# Tuning a minibinder against an Ada metal-binding domain protein

The starting design is a helical minibinder of 65 residues that lays two helices and its opening loop against a bacterial Ada DNA repair metal-binding domain-containing protein. Every structure and binding outcome here is a model's prediction, with no assay behind it.

Target sequence: MPLQNRVTPDGVLIADPARGLLMGNRGILHDDTRRLGAALWRHTNWVACRLAFKDRRRPVMAPGRYTELFFLDEAVAFAAGHRPCAECRRDDYRRFTAAFREGTGLRPDNAAALDRVLHAARVVPRRRMQRTHEARLADLPDGVFLRRAPEGPPLLLTAGRLHPYAPAGYGAALPAPREDGLVTVLTPAPVVAALAAGYRPLLHPSLGAAGG

Starting binder: NYLFFATKKDLEEFLEALFEEFGYDEKEFEKFIDGFLDFSAKKLSKSDQKFFKSFLKKLKKFKKN

Folding the sequences together gives this model.
């Protein structure tokens, strides 16, 4: 039975056998039987790390250990409010923070300050909800997750095309998007600014299956 | 646009949440925001700058409720 530790672009935890490219945590969210409790996070230091190949034999969601969260790719991790790990992904972290500062004009001095800004942009206080915002589709950079309809799948914008998310990978690009109106953006606004400033997220290879 | 937001409402909600993340510590929040104010003055119209400054004054009076 797959564990409920796959994160969607909406920040929802689901059970799915599919493997993603990145891992993170938000603290200990499960009990001794690997069932999730009510807490949506236990800390605000939400990172996206490379998978640890040498740790594959350690039980996932072990008692008293943090809850491993898996993401299809970095665009999903970003939409869910995570950012590059400053330890295992130091070069990506540096490129992300440089793009973040350029795009937003904010100058967090360290990872904790960065995480405060991200937290303000990724949750709605006291509502325990992931924050969304509105933007014109034409103004959005590649790597952003959005919704065009409230009941539709999350869509990744890349190379001018919209790809529906699924836990196992992206679907085929949708017909050419229209250029008017606002869409609901799942990726936190300051992260959108970092993408616009040139940060290129790690994307799942399912996007390359169709070719040009 | 309102800096990196498309709507004024989204910018206001973000700034309120950010002040809360600083524990409503006006000194630490203002220190963090000073660089942002310099950046925004280069990118904002005069009317938007006036709005932003007025909102920050309102936010300081708000504190924790």
């Amino acid at each position: 039975m797959p564990l409920q530790n796959r994160v969607t672009p909406d920040g929802v935890l689901i059970a799915d056998p599919a493997r993603g490219l990145l891992m993170g945590n938000r603290g200990i969210l499960h009990d001794d039987t690997r069932r999730l409790g009510a807490a949506l996070w236990r800390h605000t230091n939400w990172v996206a790390c490379r998978l640890a190949f040498k740790d594959r034999r350690r039980p996932v969601m072990a008692p008293g250990r943090y809850t491993e969260l898996f993401f299809l790719d970095e665009a999903v991790a970003f939409a869910a409010g995570h950012r590059p790990c400053a330890e295992c992904r130091r070069d990506d972290y540096r490129r992300f923070t440089a793009a973040f500062r350029e795009g937003t004009g904010l100058r967090p001095d360290n990872a904790a300050a960065l995480d405060r800004v991200l937290h303000a942009a990724r949750v709605v206080p006291r509502r325990r909800m992931q924050r969304t915002h509105e933007a014109r589709l034409a103004d959005l950079p590649d790597g952003v997750f959005l919704r065009r309809a409230p009941e539709g799948p999350p869509l990744l914008l890349t190379a001018g095309r919209l790809h529906p998310y699924a836990p196992a990978g992206y679907g085929a690009a949708l017909p050419a998007p229209r250029e008017d109106g606002l869409v609901t953006v799942l990726t936190p606004a300051p992260v959108v600014a970092a993408l616009a400033a040139g940060y290129r997220p790690l994307l799942h290879p399912s996007l390359g299956a169709a070719g040009g | 646009n309102y800096l990196f937001f498309a709507t004024k409402k989204d910018l206001e909600e973000f700034l309120e949440a950010l002040f809360e993340e600083f524990g409503y510590d006006e000194k630490e929040f203002e220190k963090f925001i000073d660089g942002f104010l310099d950046f925004s003055a280069k990118k904002l119209s005069k009317s938007d700058q006036k709005f932003f400054k007025s909102f920050l004054k309102k936010l300081k009076k708000f504190k924790k409720n």

In the binder's loop, F4 rests against target T104, L106, A189, P190 and A193. Helix 1 sets F14 and L18 on a hydrophobic patch around target V117 and A120, while E13 and E20 form salt bridges with target R131 and R126. Helix 2 lines up F32, F36 and F39 along the target stretch from T104 to P108.

Each step starts from the running best. All residues mentioned with numbers above 100 belong to the target, and the rest to the binder.

## 1. F14S/E21Y

Both changes fall in helix 1, where F14 touches target V117, A120 and A121, and E21 lies against R116, H119 and A120. Predicted binding is far weaker, and the starting design stays. The model cannot place the variant reliably. Serine may leave the hydrophobic patch uncovered, though the bulky tyrosine could also contribute.

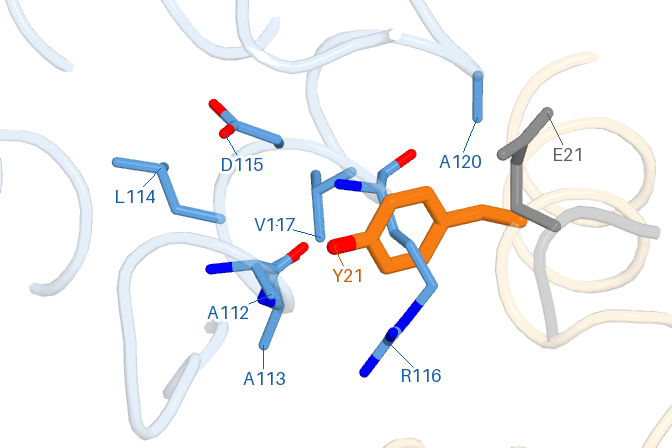
E21Y laid onto the earlier pose near target R116, V117 and A120, with the old side chain gray, the new one orange and target residues blue. Dashes in these pictures mark polar contacts in a single prediction; some don't hold up in repeat predictions, and the text doesn't count them.

## 2. F5H/D10S

F5, in the loop, touches target A189, while D10 in helix 1 rests on H133 and hydrogen bonds to the E134 backbone. The calculation disfavors the pair, so it is dropped. H5 has no lasting contact, S10 only grazes R131, and F4 loses T104, L106 and A189. The original residues probably help hold the loop in position.

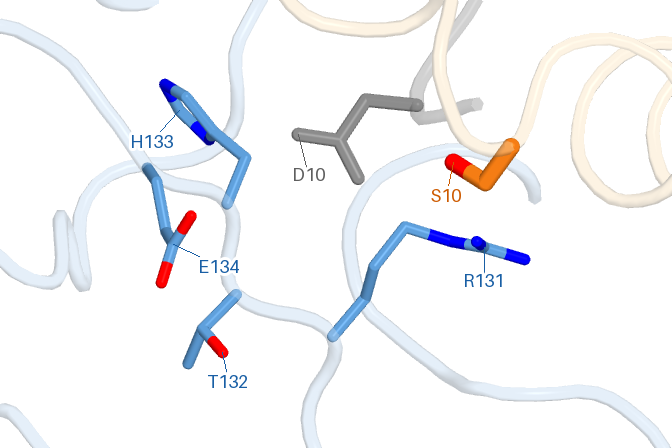
D10S beside target R131, T132, H133 and E134.

## 3. F5Q/L18K

This step replaces F5, next to target A189, and L18, which sits on V117 and A120. By the model, the variant is far less likely to bind, and it is set aside. No dependable pose emerges. A plausible cause is the cost of burying a charged lysine against nonpolar side chains, although F5Q may add to it.

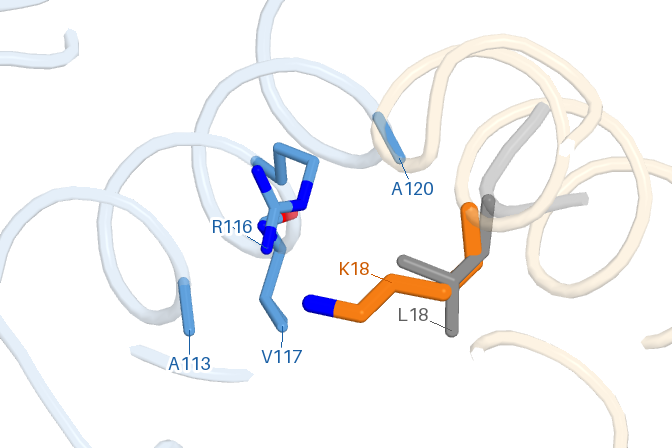
L18K laid onto the earlier pose, with target A113, R116, V117 and A120.

## 4. F14W/F36V

F14 covers target V117, A120 and A121, and F36 in helix 2 meets G105 and L106. Together the changes are predicted to be harmless but no real help, so the starting design remains.

W14 keeps the old contacts, reaches L106 and hydrogen bonds to the V117 backbone. V36 touches P108 and makes a backbone hydrogen bond with R107, but D10 lets go of H133 and E134. Both positions seem to accept some hydrophobic alternatives, with gains and losses perhaps cancelling.

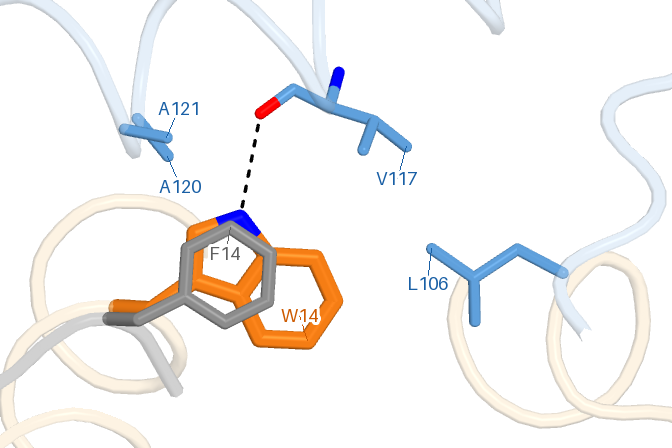
F14W among target L106, V117, A120 and A121.

## 5. D34K/F52L

Neither D34 in helix 2 nor F52 in helix 3 is in consistent contact with the target. Predicted binding is stronger, and this variant becomes the running best. The new residues also stay off the interface. Elsewhere, F36 gains a backbone hydrogen bond with target G105 and F4 loses L106. The contacts offer no clear explanation, so the benefit may be indirect.

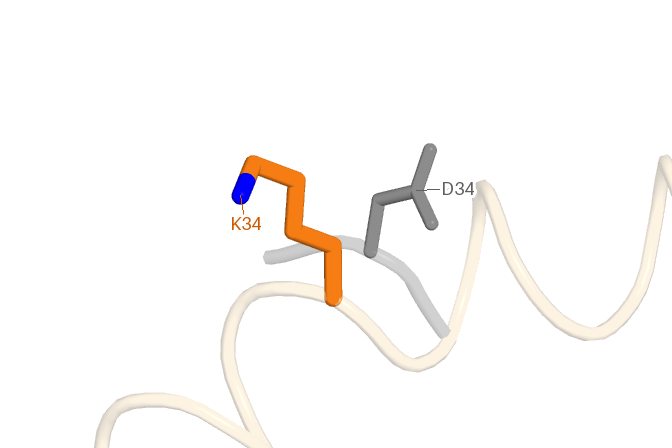
D34K, with no target residue near enough to draw.

## 6. A6L/I33V

A6 is a loop residue touching target A135, and I33 in helix 2 just brushes L106. These changes are predicted to weaken binding and are not kept. The binder shifts: L6 meets H133 and A189, Y2 settles on H133 and L140, and F4 leaves T104, A189 and P190. V33 has no stable contact. The larger leucine may compete with F4 for room near A189.

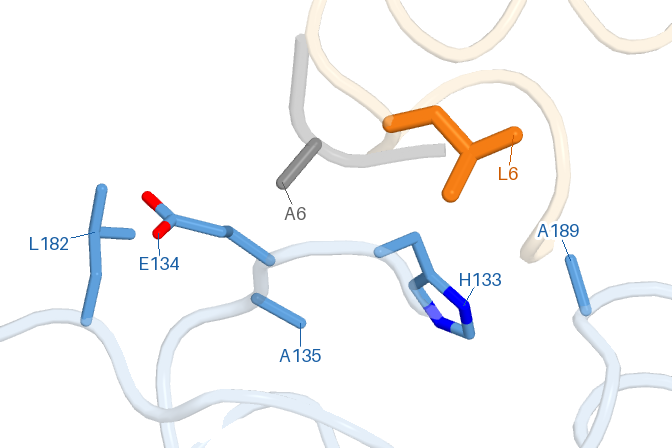
A6L with target H133, E134, A135, L182 and A189.

## 7. F4P/F32Y

F4 nestles among target T104, A189, P190 and A193, while F32 in helix 2 contacts L106, P108 and V117. The calculation strongly disfavors this variant, leaving the running best unchanged. Its pose is too uncertain to interpret. Proline removes the aromatic ring and constrains the loop, and tyrosine brings a hydroxyl to a nonpolar site. Either could be responsible.

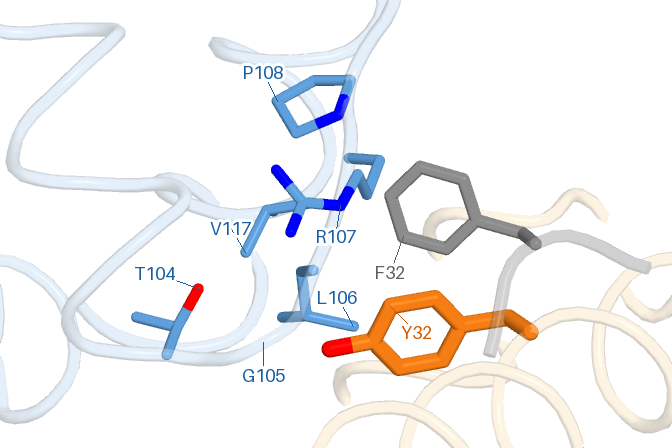
F32Y laid onto the earlier pose near target L106, P108 and V117.

## 8. L18Y/E28Y

L18 lies on target V117 and A120, and E28 in helix 2 now makes only glancing contact with R116. Predicted binding is much weaker, and both changes are discarded.

Y18 keeps A120 but trades V117 for packing and a hydrogen bond with R116, while Y28 hardly reaches V117. F4, F5 and D10 also lose contacts. Tyrosine may be too large for position 18, disturbing the fit farther along the binder.

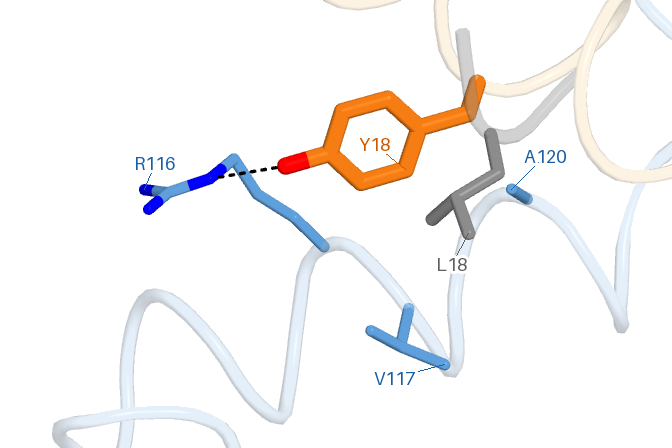
L18Y beside target R116, V117 and A120.

## 9. E21P/F36D

E21 rests against target R116, H119 and A120. F36 covers L106 and shares a backbone hydrogen bond with G105. The pair is predicted to be very harmful and is dropped. The binder adopts a different pose in which neither new residue holds the target. Proline probably distorts helix 1, and charged aspartate is a poor partner for L106.

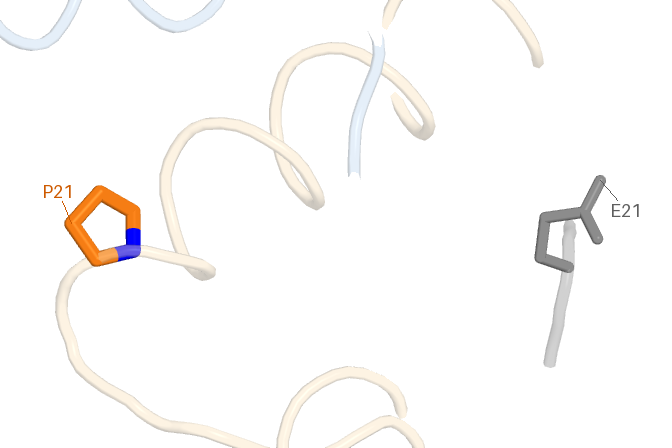
E21P with the old binder laid onto the new pose and no target residue close enough to draw.

## 10. E21T/F32H

E21 contacts target R116, H119 and A120, and F32 spans L106, P108 and V117. The model finds the variant less likely to bind, so the running best stands. T21 retains only R116 and H32 only P108, although F22 picks up V117 and K31 forms a salt bridge with D109. The shorter threonine and more polar histidine likely cover this surface less well.

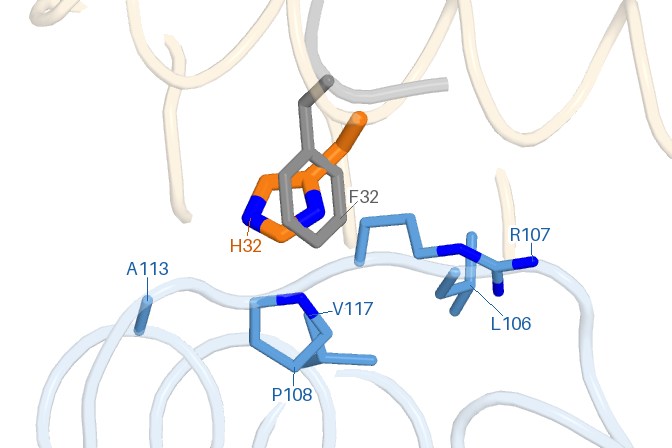
F32H with target L106, R107, P108, A113 and V117.

## 11. F32I/F62E

F32 sits against target L106, P108 and V117, whereas F62 in helix 3 has no regular target partner. The calculation favors the combination, which joins D34K/F52L in the running best.

I32 touches P108 and V117. F22 gains A113 and V117 as F14 loses V117, and E21 swaps its packing on R116 for a backbone hydrogen bond. A compact hydrophobic residue may let the helices settle differently, but its effect cannot be separated from that of F62E.

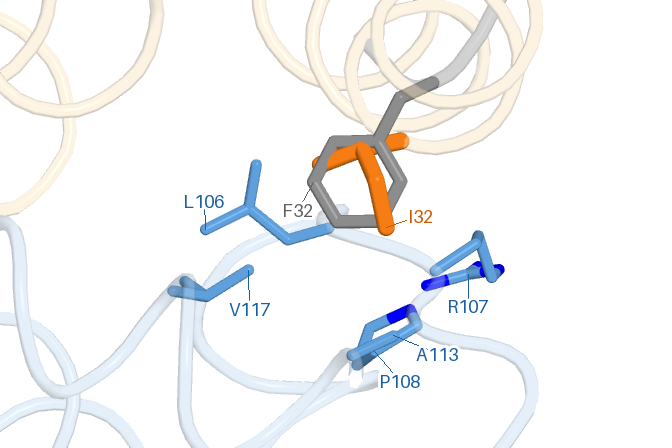
F32I with target L106, R107, P108, A113 and V117.

## 12. S40A/A41K

S40 and A41 are neighbors in helix 2, and neither keeps a contact with the target. The changes are predicted to strengthen binding and are carried forward.

A40 and K41 also stay clear of the target. I32 gains a backbone hydrogen bond with R107 but loses V117, and E21 moves its packing from A120 to R116. Alanine suits a helix better than serine, so a steadier helix 2 is one possibility, though the contacts do not settle it.

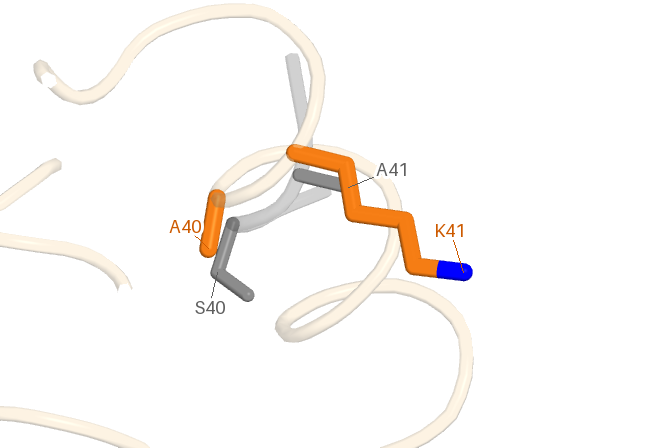
S40A/A41K, with no target residue within drawing range.

## 13. F4N/E13D

F4 occupies the site formed by target T104, A189, P190 and A193, and E13 in helix 1 pairs with R131. Predicted binding is weaker, so neither change stays.

N4 holds none of those contacts, and D13 scarcely reaches R131. L3 moves onto T104 and A189, while F14 and L18 lose A120. Asparagine is probably too small and polar for the site, and aspartate may be too short for the salt bridge.

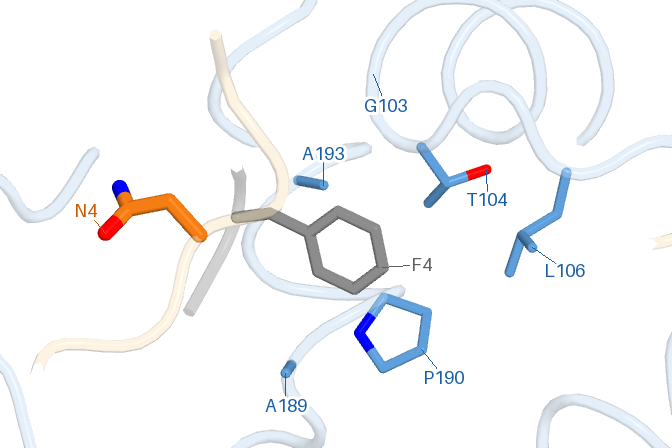
F4N near target T104, A189, P190 and A193.

## 14. E13D/F36D

E13 forms the salt bridge to target R131, while F36 lies on L106 and bonds to the G105 backbone. By the model, binding becomes far less likely, and the variant is rejected. It has no trustworthy pose. Since the previous step included E13D with a milder loss, suspicion falls on the charge placed beside L106, though F36D is not tested alone.

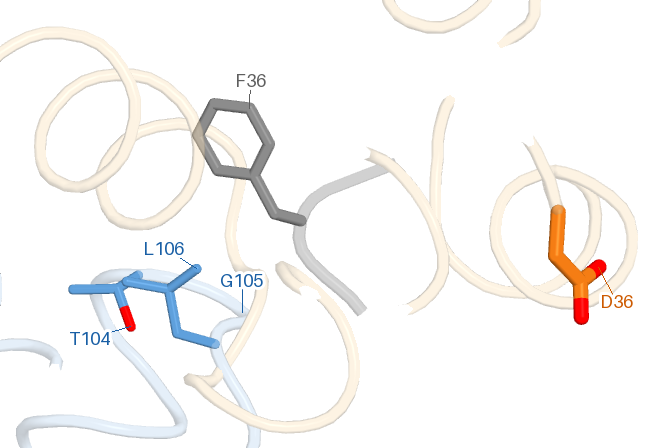
F36D laid onto the earlier pose beside target T104, G105 and L106.

## 15. F14I/A17V

In the running best, F14 touches target L106, A120 and A121, and A17, a turn along helix 1, touches A120. The changes are predicted to weaken binding greatly and are left behind.

I14 keeps both alanines and meets R131 in place of L106, while V17 adds P125. F5 loses A189, and D10 loses H133 and E134. Two beta-branched residues may sit awkwardly in this helix, and isoleucine lacks the reach of an aromatic ring.

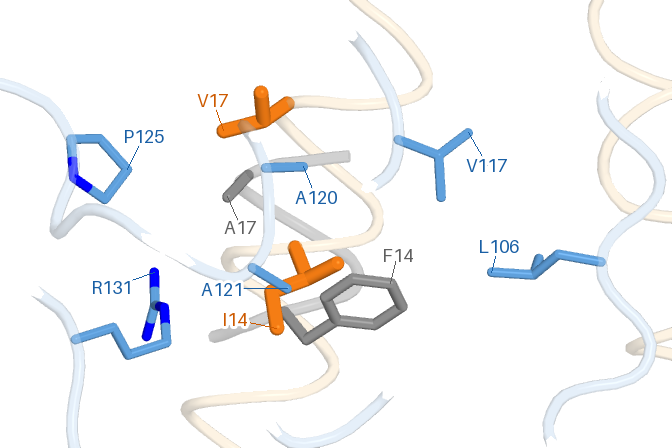
F14I/A17V with target L106, V117, A120, A121, P125 and R131.

## 16. I32L/F36M

I32 and F36 rest on target P108 and L106, with backbone hydrogen bonds to R107 and G105, respectively. This pair is predicted to be harmful, and the running best holds.

L32 touches L106, P108 and V117, and M36 keeps L106, but both backbone bonds disappear. E28 also comes close to the like-charged D109. Hydrophobic character alone seems insufficient here, perhaps because side-chain shape sets how the two backbones line up.

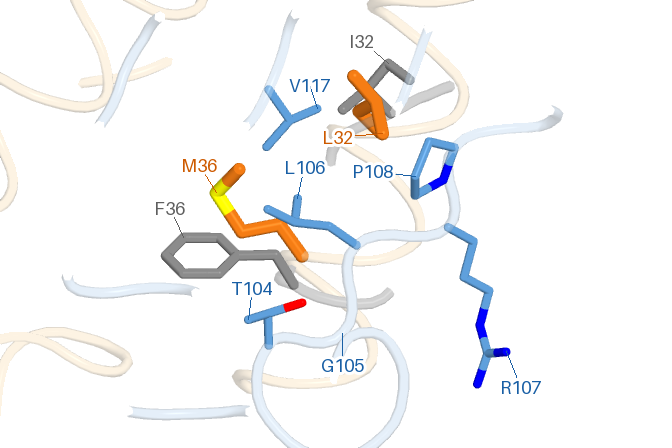
I32L/F36M along target T104 to P108, with V117.

## 17. I32F/F36D

The same two residues change again: I32, which meets target R107 and P108, and F36, which meets G105 and L106. The calculation heavily disfavors the result, and it is not kept.

The pose shifts, and neither new residue maintains a contact. F4 leaves T104, A189 and P190, while Y2 finds G103, A193 and A196. Phenylalanine at 32 fits in earlier designs, which makes the aspartate the likelier cause of so large a loss.

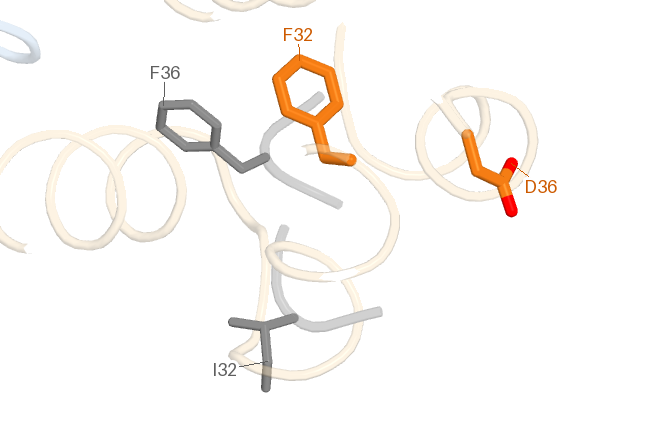
I32F/F36D with the old binder laid onto the new pose and no target residue near enough to show.

## What this target wants from a binder

The overall best design comes from step 12 and carries F32I/D34K/S40A/A41K/F52L/F62E. Its predicted binding is far stronger than that of the starting design, and its interface is modelled with confidence.

Final binder: NYLFFATKKDLEEFLEALFEEFGYDEKEFEKIIKGFLDFAKKKLSKSDQKFLKSFLKKLKKEKKN

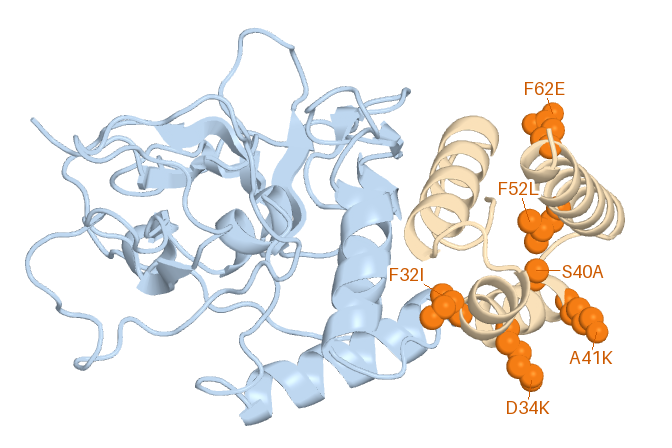
The final complex, with the target pale blue, the binder pale orange and side chains that differ from the start as orange spheres.

The predictions favor hydrophobic contact in three places, although changes always come in pairs, so each position's preference is an inference. In the loop, phenylalanine at 4 suits the site between target T104 and A189, P190 and A193. On helix 1, a large aromatic residue at 14 and leucine at 18 cover the patch around V117, A120 and A121. On helix 2, isoleucine at 32 and phenylalanine at 36 combine packing with backbone hydrogen bonds along G105 to P108. Valine at 36 is tolerated alongside W14.

Polar contacts surround these patches. Binder D10 bonds to the target's E134 backbone, E13, E20 and E21 pair with R131, R126 and R116, and K31 pairs with D109. Positions off the interface also deserve attention, since every retained change except F32I lies there.

The calculation disfavors variants with charge at 18 or 36, proline at 4 or 21, small polar residues at 4 or 14, polar rings at 18 or 32, or extra bulk at 6. Even the mild-looking F14I/A17V and I32L/F36M are predicted to weaken binding, so the shape of each hydrophobic side chain appears to matter along with its chemistry.